# Tuning a minibinder against a leucine rich repeat variant

A methionine near the end of the target, a leucine rich repeat variant from Serinicoccus, meets side chains from all three helices of our 64-residue starting binder. Every structure and binding outcome here is computed, and none has been measured.

Target: MSCVTFLTDEQRRRLHLAALDGTPVSTFRSPEVTGSTLRRLRALAQDPRPGIRASAAAHRHAPADLLHTLADDEDTRVRVALARNAWAGPDLLDRLAGDAAAAVRQWVAVHPAAPAQARKRLAQDEDPQVRAVLAMVTSSR

Starting binder: MDEKILFEQLLSYLLMKVKHVDEPIDEVLKEFKKKRKKYEGDPELLKVFDKAEEKFIRKMAPYI

Here is the predicted structure of the unmutated complex.
């Protein structure tokens, strides 16, 4: 039995995170976010094409103020990209739990970072699919 | 129900449980199999559960 199979809890967690991102183990640290990266993200968020704005909404380094601006986007694809963003914070997810589009609310329902108050509202959502996917990912008796 | 969208939702849920909640892979799988049992009367839904589980396991396999 090789000693290399013995990992600390911290090393195991970092390997799990790398597997989720597809990042090789040797690059656990995220690349530094530069000012040019932030300027590019803000420009993408203003592009007239919703697919391009959705790319900004999905970006791991998009700042919170940009994401909240994109929560007002007219195109549902952009708002779905926010609800699918693994790095979306609970305040953003709470806001998206009230979105007019059921597709957005469904994605919030399965997001582990969705806060308790958002989940309470989603449990009473008018859309049966929102209620169904929430039930599939939450504990039932 | 759009089965492609549901597959993506279930897979995303499984992956985020590991990444965001830091839940052990074995526990995520155990709980998912338990949830699956509640839907054994719906073969089409079970196919979606099985596809999501298979994809999740394949993504986790290098780290087991």
């Amino acid at each position: 039995m090789s000693c290399v199979t013995f990992l600390t809890d911290e090393q195991r967690r970092r390997l799990h995170l790398a597997a989720l991102d597809g990042t090789p183990v040797s690059t656990f640290r995220s690349p530094e976010v530069t000012g040019s990266t932030l300027r590019r993200l803000r420009a993408l968020a203003q592009d007239p094409r919703p697919g391009i704005r959705a790319s900004a909404a999905a970006h791991r380094h998009a700042p919170a103020d940009l994401l909240h601006t994109l929560a007002d986007d007219e195109d549902t694809r952009v708002r779905v990209a926010l609800a699918r963003n693994a790095w979306a914070g609970p305040d953003l997810l709470d806001r998206l739990a009230g979105d007019a589009a059921a597709a957005v609310r469904q994605w919030v329902a399965v997001h582990p970072a969705a806060p308790a108050q958002a989940r309470k509202r989603l449990a009473q959502d008018e859309d049966p699919q929102v209620r169904a996917v929430l039930a599939m990912v939450t504990s039932s008796r | 129900m759009d089965e492609k969208i549901l597959f993506e939702q279930l897979l995303s849920y499984l992956l985020m449980k590991v990444k965001h909640v830091d839940e052990p892979i074995d526990e995520v799988l155990k709980e998912f199999k338990k949830k699956r049992k509640k839907y054994e009367g719906d073969p089409e839904l079970l196919k979606v559960f099985d596809k999501a589980e298979e994809k999740f396991i394949r993504k986790m396999a290098p780290y087991i």

That methionine is target M136. Each trial makes substitutions in the binder and is compared with the parent sequence, the best design so far.

## Trial 1: What do L to W at position 10 and K to W at position 19 do?

Prediction: a large loss. In the parent's first helix, L10 touches target M136, while K19 meets target L17 and L20 and forms a salt bridge with D21. The variant cannot be placed confidently, leaving added bulk and lost charge as possible causes.

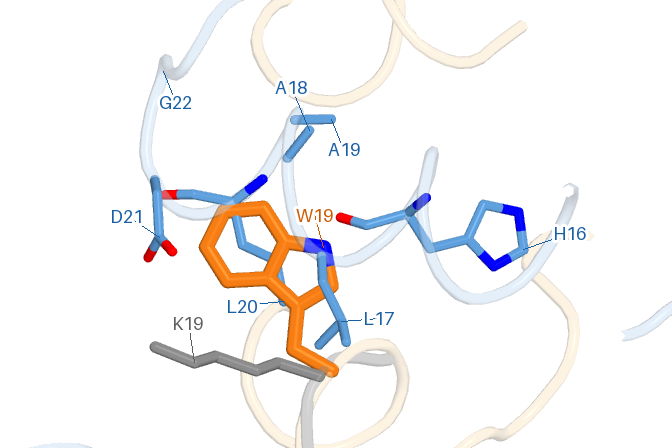
K to W at position 19, overlaid on the parent's pose, with the old side chain gray, the new one orange and target residues, including L17, L20 and D21, blue. Each close-up shows one of several predicted models, with close polar atoms joined by dashes; the text follows the consensus of the predictions, so the two can differ.

## Trial 2: How about L to H at position 6 and Y to N at position 63?

Prediction: a loss. In helix 1, H6 keeps leucine's contact with target M136, adding V133 and a hydrogen bond to Q129. In helix 3, N63 gives up tyrosine's contact with target A19. The binder shifts, and either substitution could be responsible.

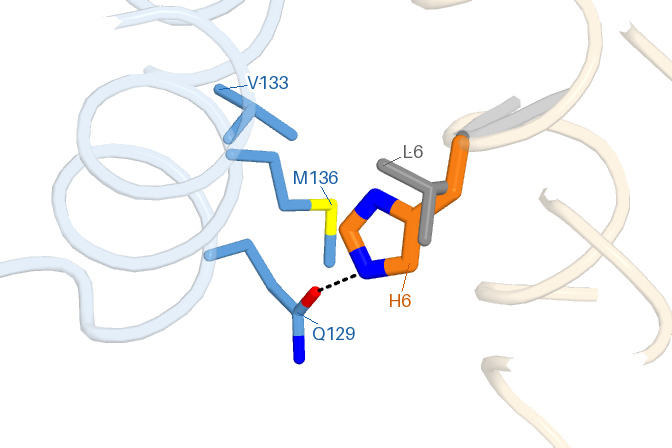
L to H at position 6, overlaid on the new pose, with target Q129, V133 and M136.

## Trial 3: What follows Y to K at position 13 and D to E at position 22?

Prediction: a large loss, with no reliable placement. Y13, in helix 1, lies against target V110 and V137 and hydrogen-bonds to the V137 backbone, while loop residue D22 pairs with target R13. Glutamate preserves the charge, so putting lysine beside two valines seems the likelier problem.

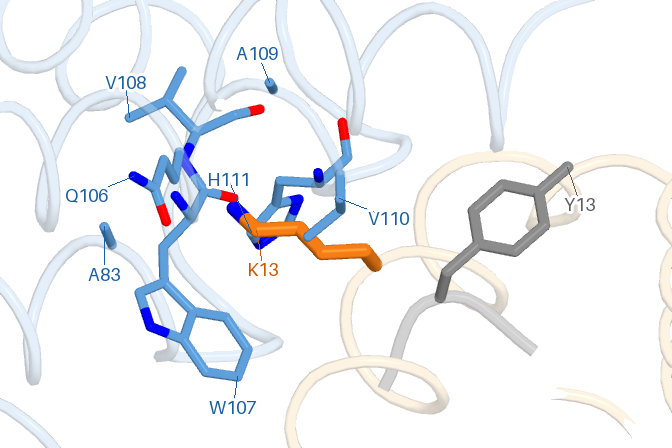
Y to K at position 13, overlaid on the parent's pose, with target W107, V110 and H111.

## Trial 4: Does S to T at position 12 matter?

Prediction: essentially no change, so the parent stays. Either side chain rests against target W107 from helix 1, suggesting room for threonine's extra methyl. Elsewhere, binder K38 loses its hydrogen bond to target S140.

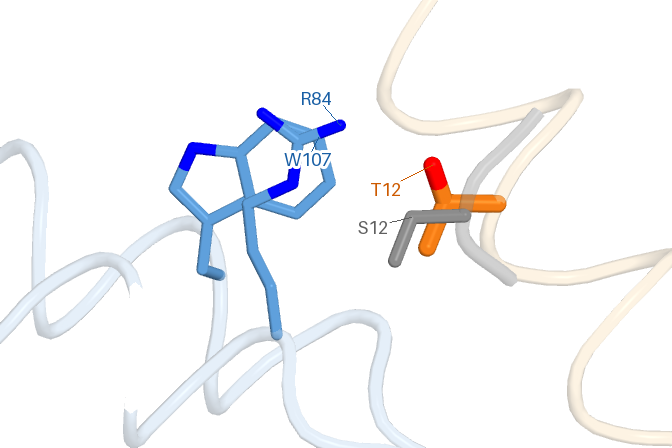
S to T at position 12, with target R84 and W107.

## Trial 5: What about Y to L at position 13 and L to R at position 15?

Prediction: the loss is large, and the binder's placement becomes uncertain. Leucine lacks the hydroxyl that Y13 can offer the target's V137 backbone, while its helix neighbor L15 has no stable contact to lose. Suspicion falls on replacing Y13 again, though neither trial isolates it.

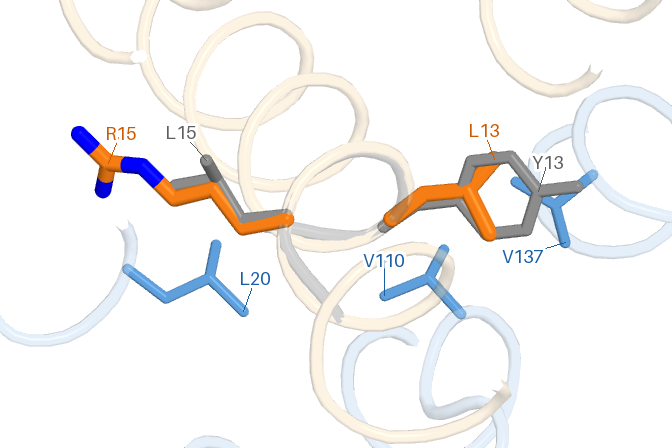
Y to L at position 13 and L to R at position 15, overlaid on the parent's pose, with target L20, V110 and V137.

## Trial 6: What does V to F at position 21 do?

Prediction: a gain, and F21 enters the parent sequence. At the end of helix 1, valine only grazes target P112, whereas phenylalanine settles against P112 and A113, probably because its ring reaches farther across this nonpolar loop. Binder H20 switches from target A113 to W87, and binder K35 picks up target M136.

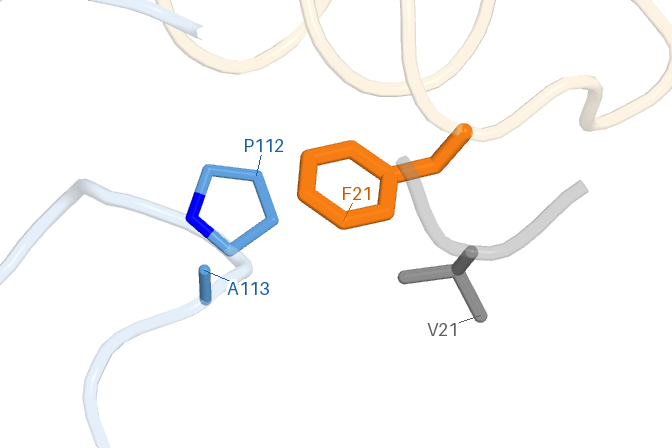
V to F at position 21, with target P112 and A113.

## Trial 7: How do Q to S at position 9 and Y to I at position 63 fare?

Prediction: they bring a large loss. In helix 1, the shorter S9 retains target V110 and the hydrogen bond to Q106, but no longer reaches W107. Binder I63 loses target A19, so reduced packing at either spot may matter.

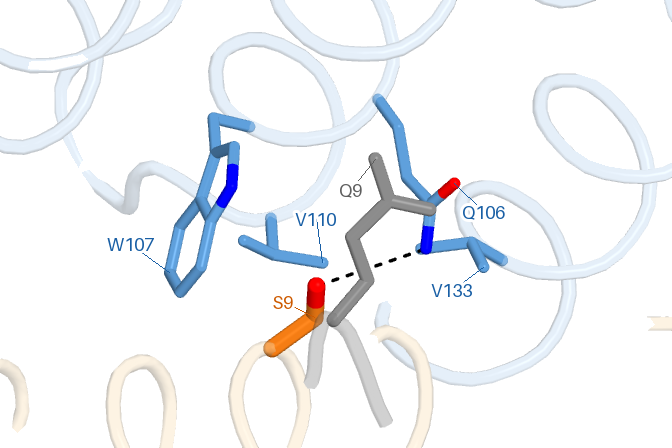
Q to S at position 9, with target Q106, W107, V110 and V133.

## Trial 8: What comes of Q to L at position 9 and K to L at position 35?

Prediction: another large loss. Binder L9 still touches target Q106, W107 and V110 but loses the hydrogen bond. In helix 2, L35 keeps target M136 and trades V137 and T138 for S139. The pose moves, and the two effects cannot be separated.

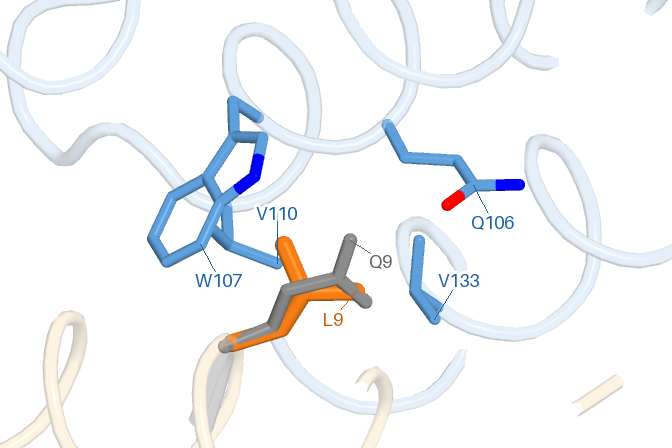
Q to L at position 9, with target Q106, W107, V110 and V133.

## Trial 9: What about D to H at position 22 and Y to W at position 39?

Prediction: about even, and neither is kept. Binder position 22 exchanges target R13 for L17. In helix 2, the larger W39 adds target A135 to tyrosine's M136 contact, without evident net benefit.

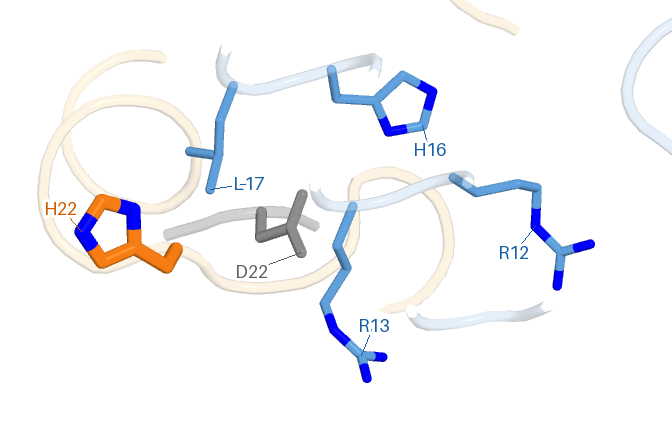
D to H at position 22, with target R13, H16 and L17.

## Trial 10: What follows K to M at position 19 and K to L at position 35?

Prediction: a large loss results. Binder K19 only brushes target L17 and D21, whereas M19 meets target L15 and H16. Binder L35 trades target V137 and T138 for S139 and S140, and binder Y13 slips off target V110. Two large losses now share L35, hinting that this lysine matters.

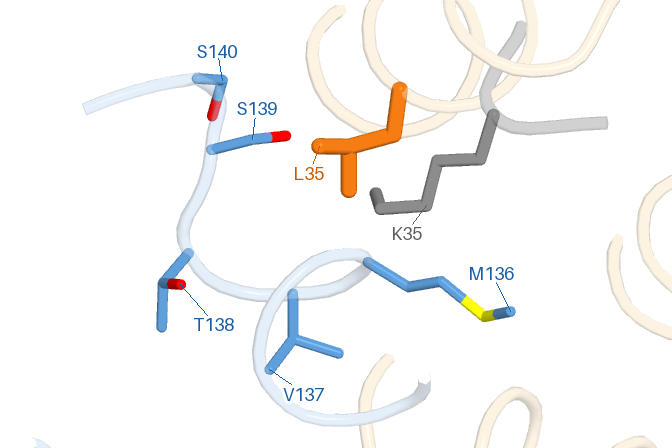
K to L at position 35, with target M136 through S140.

## Trial 11: How do L to Y at position 6 and K to W at position 19 fare?

Prediction: a loss. Binder Y6 adds target Q129 and V133 to M136, while W19 replaces lysine's glancing contacts with nothing lasting. As the pose shifts, binder H20 loses a hydrogen bond to the target's A86 backbone and binder K35 leaves target M136, possibly outweighing the additions.

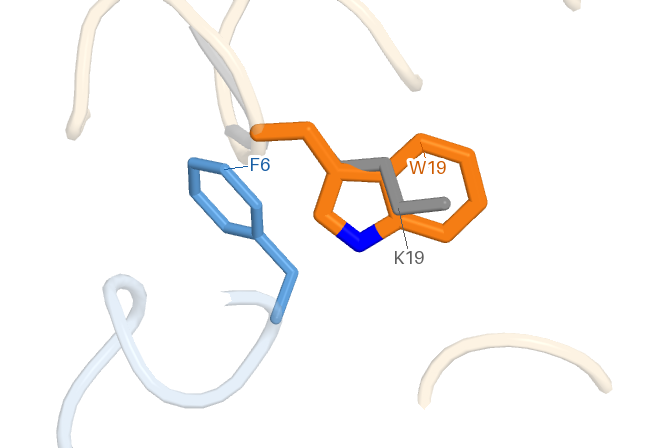
K to W at position 19, overlaid on the new pose, with target F6.

## Trial 12: Does H to S at position 20 matter?

Prediction: yes, it gives a loss. Late in helix 1, serine preserves histidine's hydrogen bond to the target's A86 backbone but not its packing against A86 and W87. The ring's surface therefore seems useful.

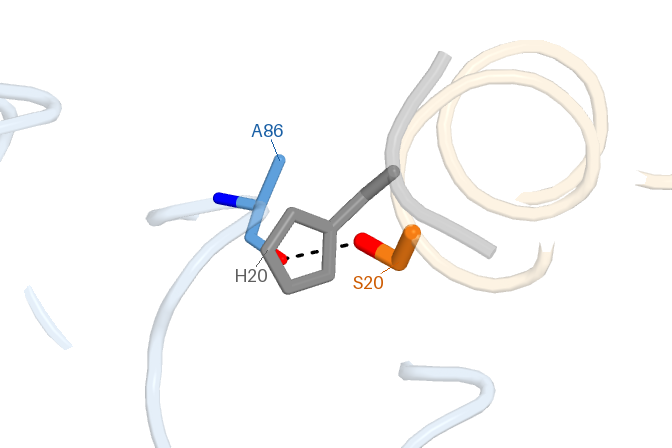
H to S at position 20, overlaid on the new pose, with target A86.

## Trial 13: What does Q to Y at position 9 do?

Prediction: the loss is large. Tyrosine keeps glutamine's contacts and adds target V133, but the binder moves, its Y13 leaving target V110 and its K35 leaving target M136. The ring may be too bulky to fit without disturbing other contacts.

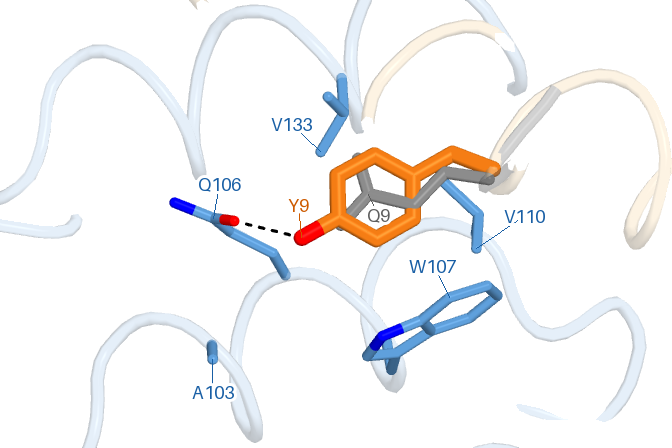
Q to Y at position 9, with target Q106, W107, V110 and V133.

## Trial 14: How about K to L at position 19?

Prediction: little difference, so lysine stays. In a shifted pose, leucine meets target V25 in place of faint contacts with L17 and D21. This parent apparently depends little on the charge here.

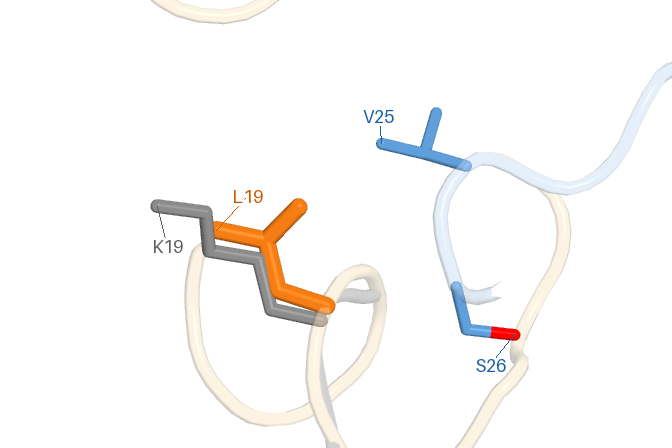
K to L at position 19, overlaid on the new pose, with target V25 and S26.

## Trial 15: What comes of M to L at position 1 and D to N at position 2?

Prediction: a gain, and both carry forward. In the binder's opening loop, position 1 moves from target M136 to Q129 and A132. Where D2 scarcely reaches target Q129, N2 makes a backbone hydrogen bond to it. Binder Q9 also bonds to Q129, and binder K35 to the target's A135 backbone, although H20 loses its bond to target A86. A better seated terminus may explain the gain, but neither substitution can claim it alone.

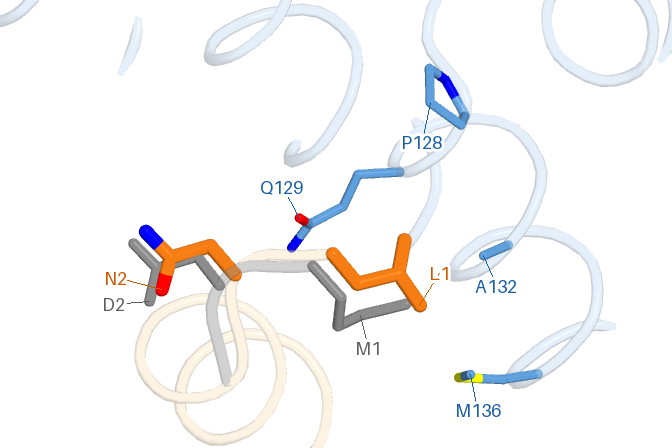
M to L at position 1 and D to N at position 2, with target P128, Q129, A132 and M136.

## Trial 16: What do L to I at position 10 and E to Q at position 31 do?

Prediction: a large loss. Binder I10 touches target M136 just as leucine does, and Q31, in helix 2, drops only a marginal contact with target V137. The pose shifts, but these contacts do not explain the outcome.

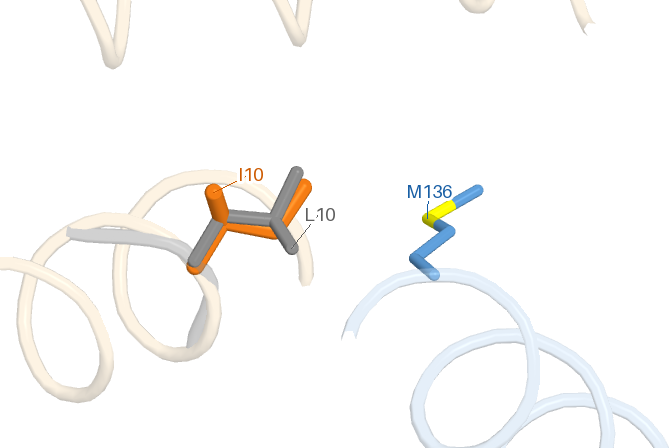
L to I at position 10, overlaid on the new pose, with target M136.

## Trial 17: How do Q to L at position 9 and D to G at position 22 fare?

Prediction: a gain, and both join the parent sequence. Binder L9 gives up hydrogen bonds to target Q106 and Q129 and nestles among Q106, W107, V110 and V133, a largely nonpolar patch that plausibly suits it. Binder position 22 has no stable contact before or after, though glycine may relax the loop. Trial 8 also includes L9, so its loss probably reflects the accompanying substitution or the earlier parent.

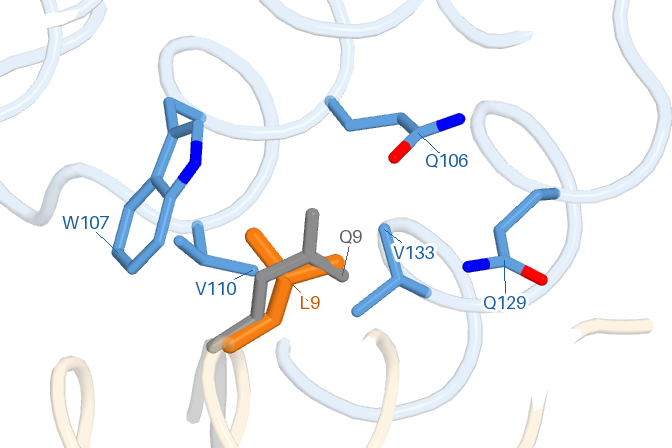
Q to L at position 9, with target Q106, W107, V110, Q129 and V133.

## Trial 18: What does K to I at position 35 do?

Prediction: a loss, so lysine remains. Binder K35 lies along target M136, T138 and S139 and hydrogen-bonds to the T138 backbone. Isoleucine touches target M136 and S140 without that bond, and binder L10 leaves M136. New hydrogen bonds from binder E31 and K38 apparently cannot replace lysine's reach and polar tip.

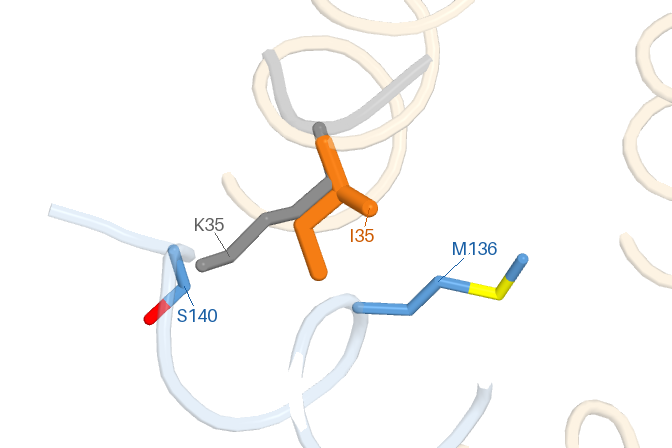
K to I at position 35, overlaid on the new pose, with target M136 and S140.

## The final design

The best design comes from trial 17 and includes the substitutions from trials 6 and 15. It shows a large predicted gain over the start, with a confidently modelled interface.

Final binder: LNEKILFELLLSYLLMKVKHFGEPIDEVLKEFKKKRKKYEGDPELLKVFDKAEEKFIRKMAPYI

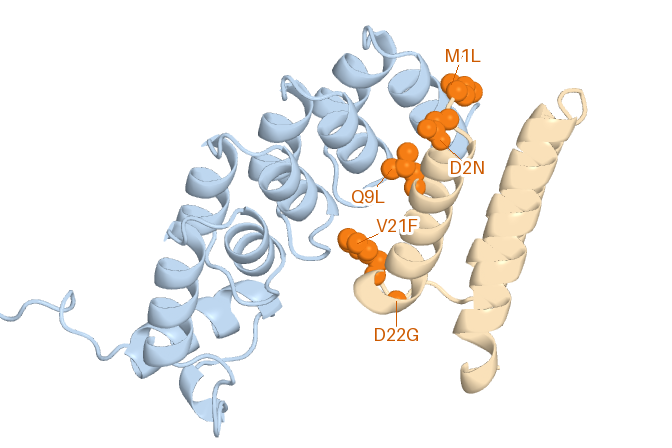
The final complex, with the target pale blue, the binder pale orange and side chains that differ from the start as orange spheres.

## What this target wants

The predictions favor a mostly nonpolar face along helix 1. Binder L9 covers target W107, V110 and V133, and binder Y13 combines ring packing with a hydrogen bond to the target's V137 backbone. Binder M16, H20 and F21 cover the target loops around W87 and P112, with single substitutions supporting rings at positions 20 and 21.

Target M136 is enclosed by binder L6, L10, K35, Y39, L45 and F49. Position 35 appears to need a long side chain with a polar tip, while binder L1 and N2 together engage target Q129.

The predictions argue against tyrosine at binder position 9, serine at 20 and branched nonpolar residues at 35. Replacing binder L6, L10 or Y13 also looks risky, although that evidence comes only from paired substitutions.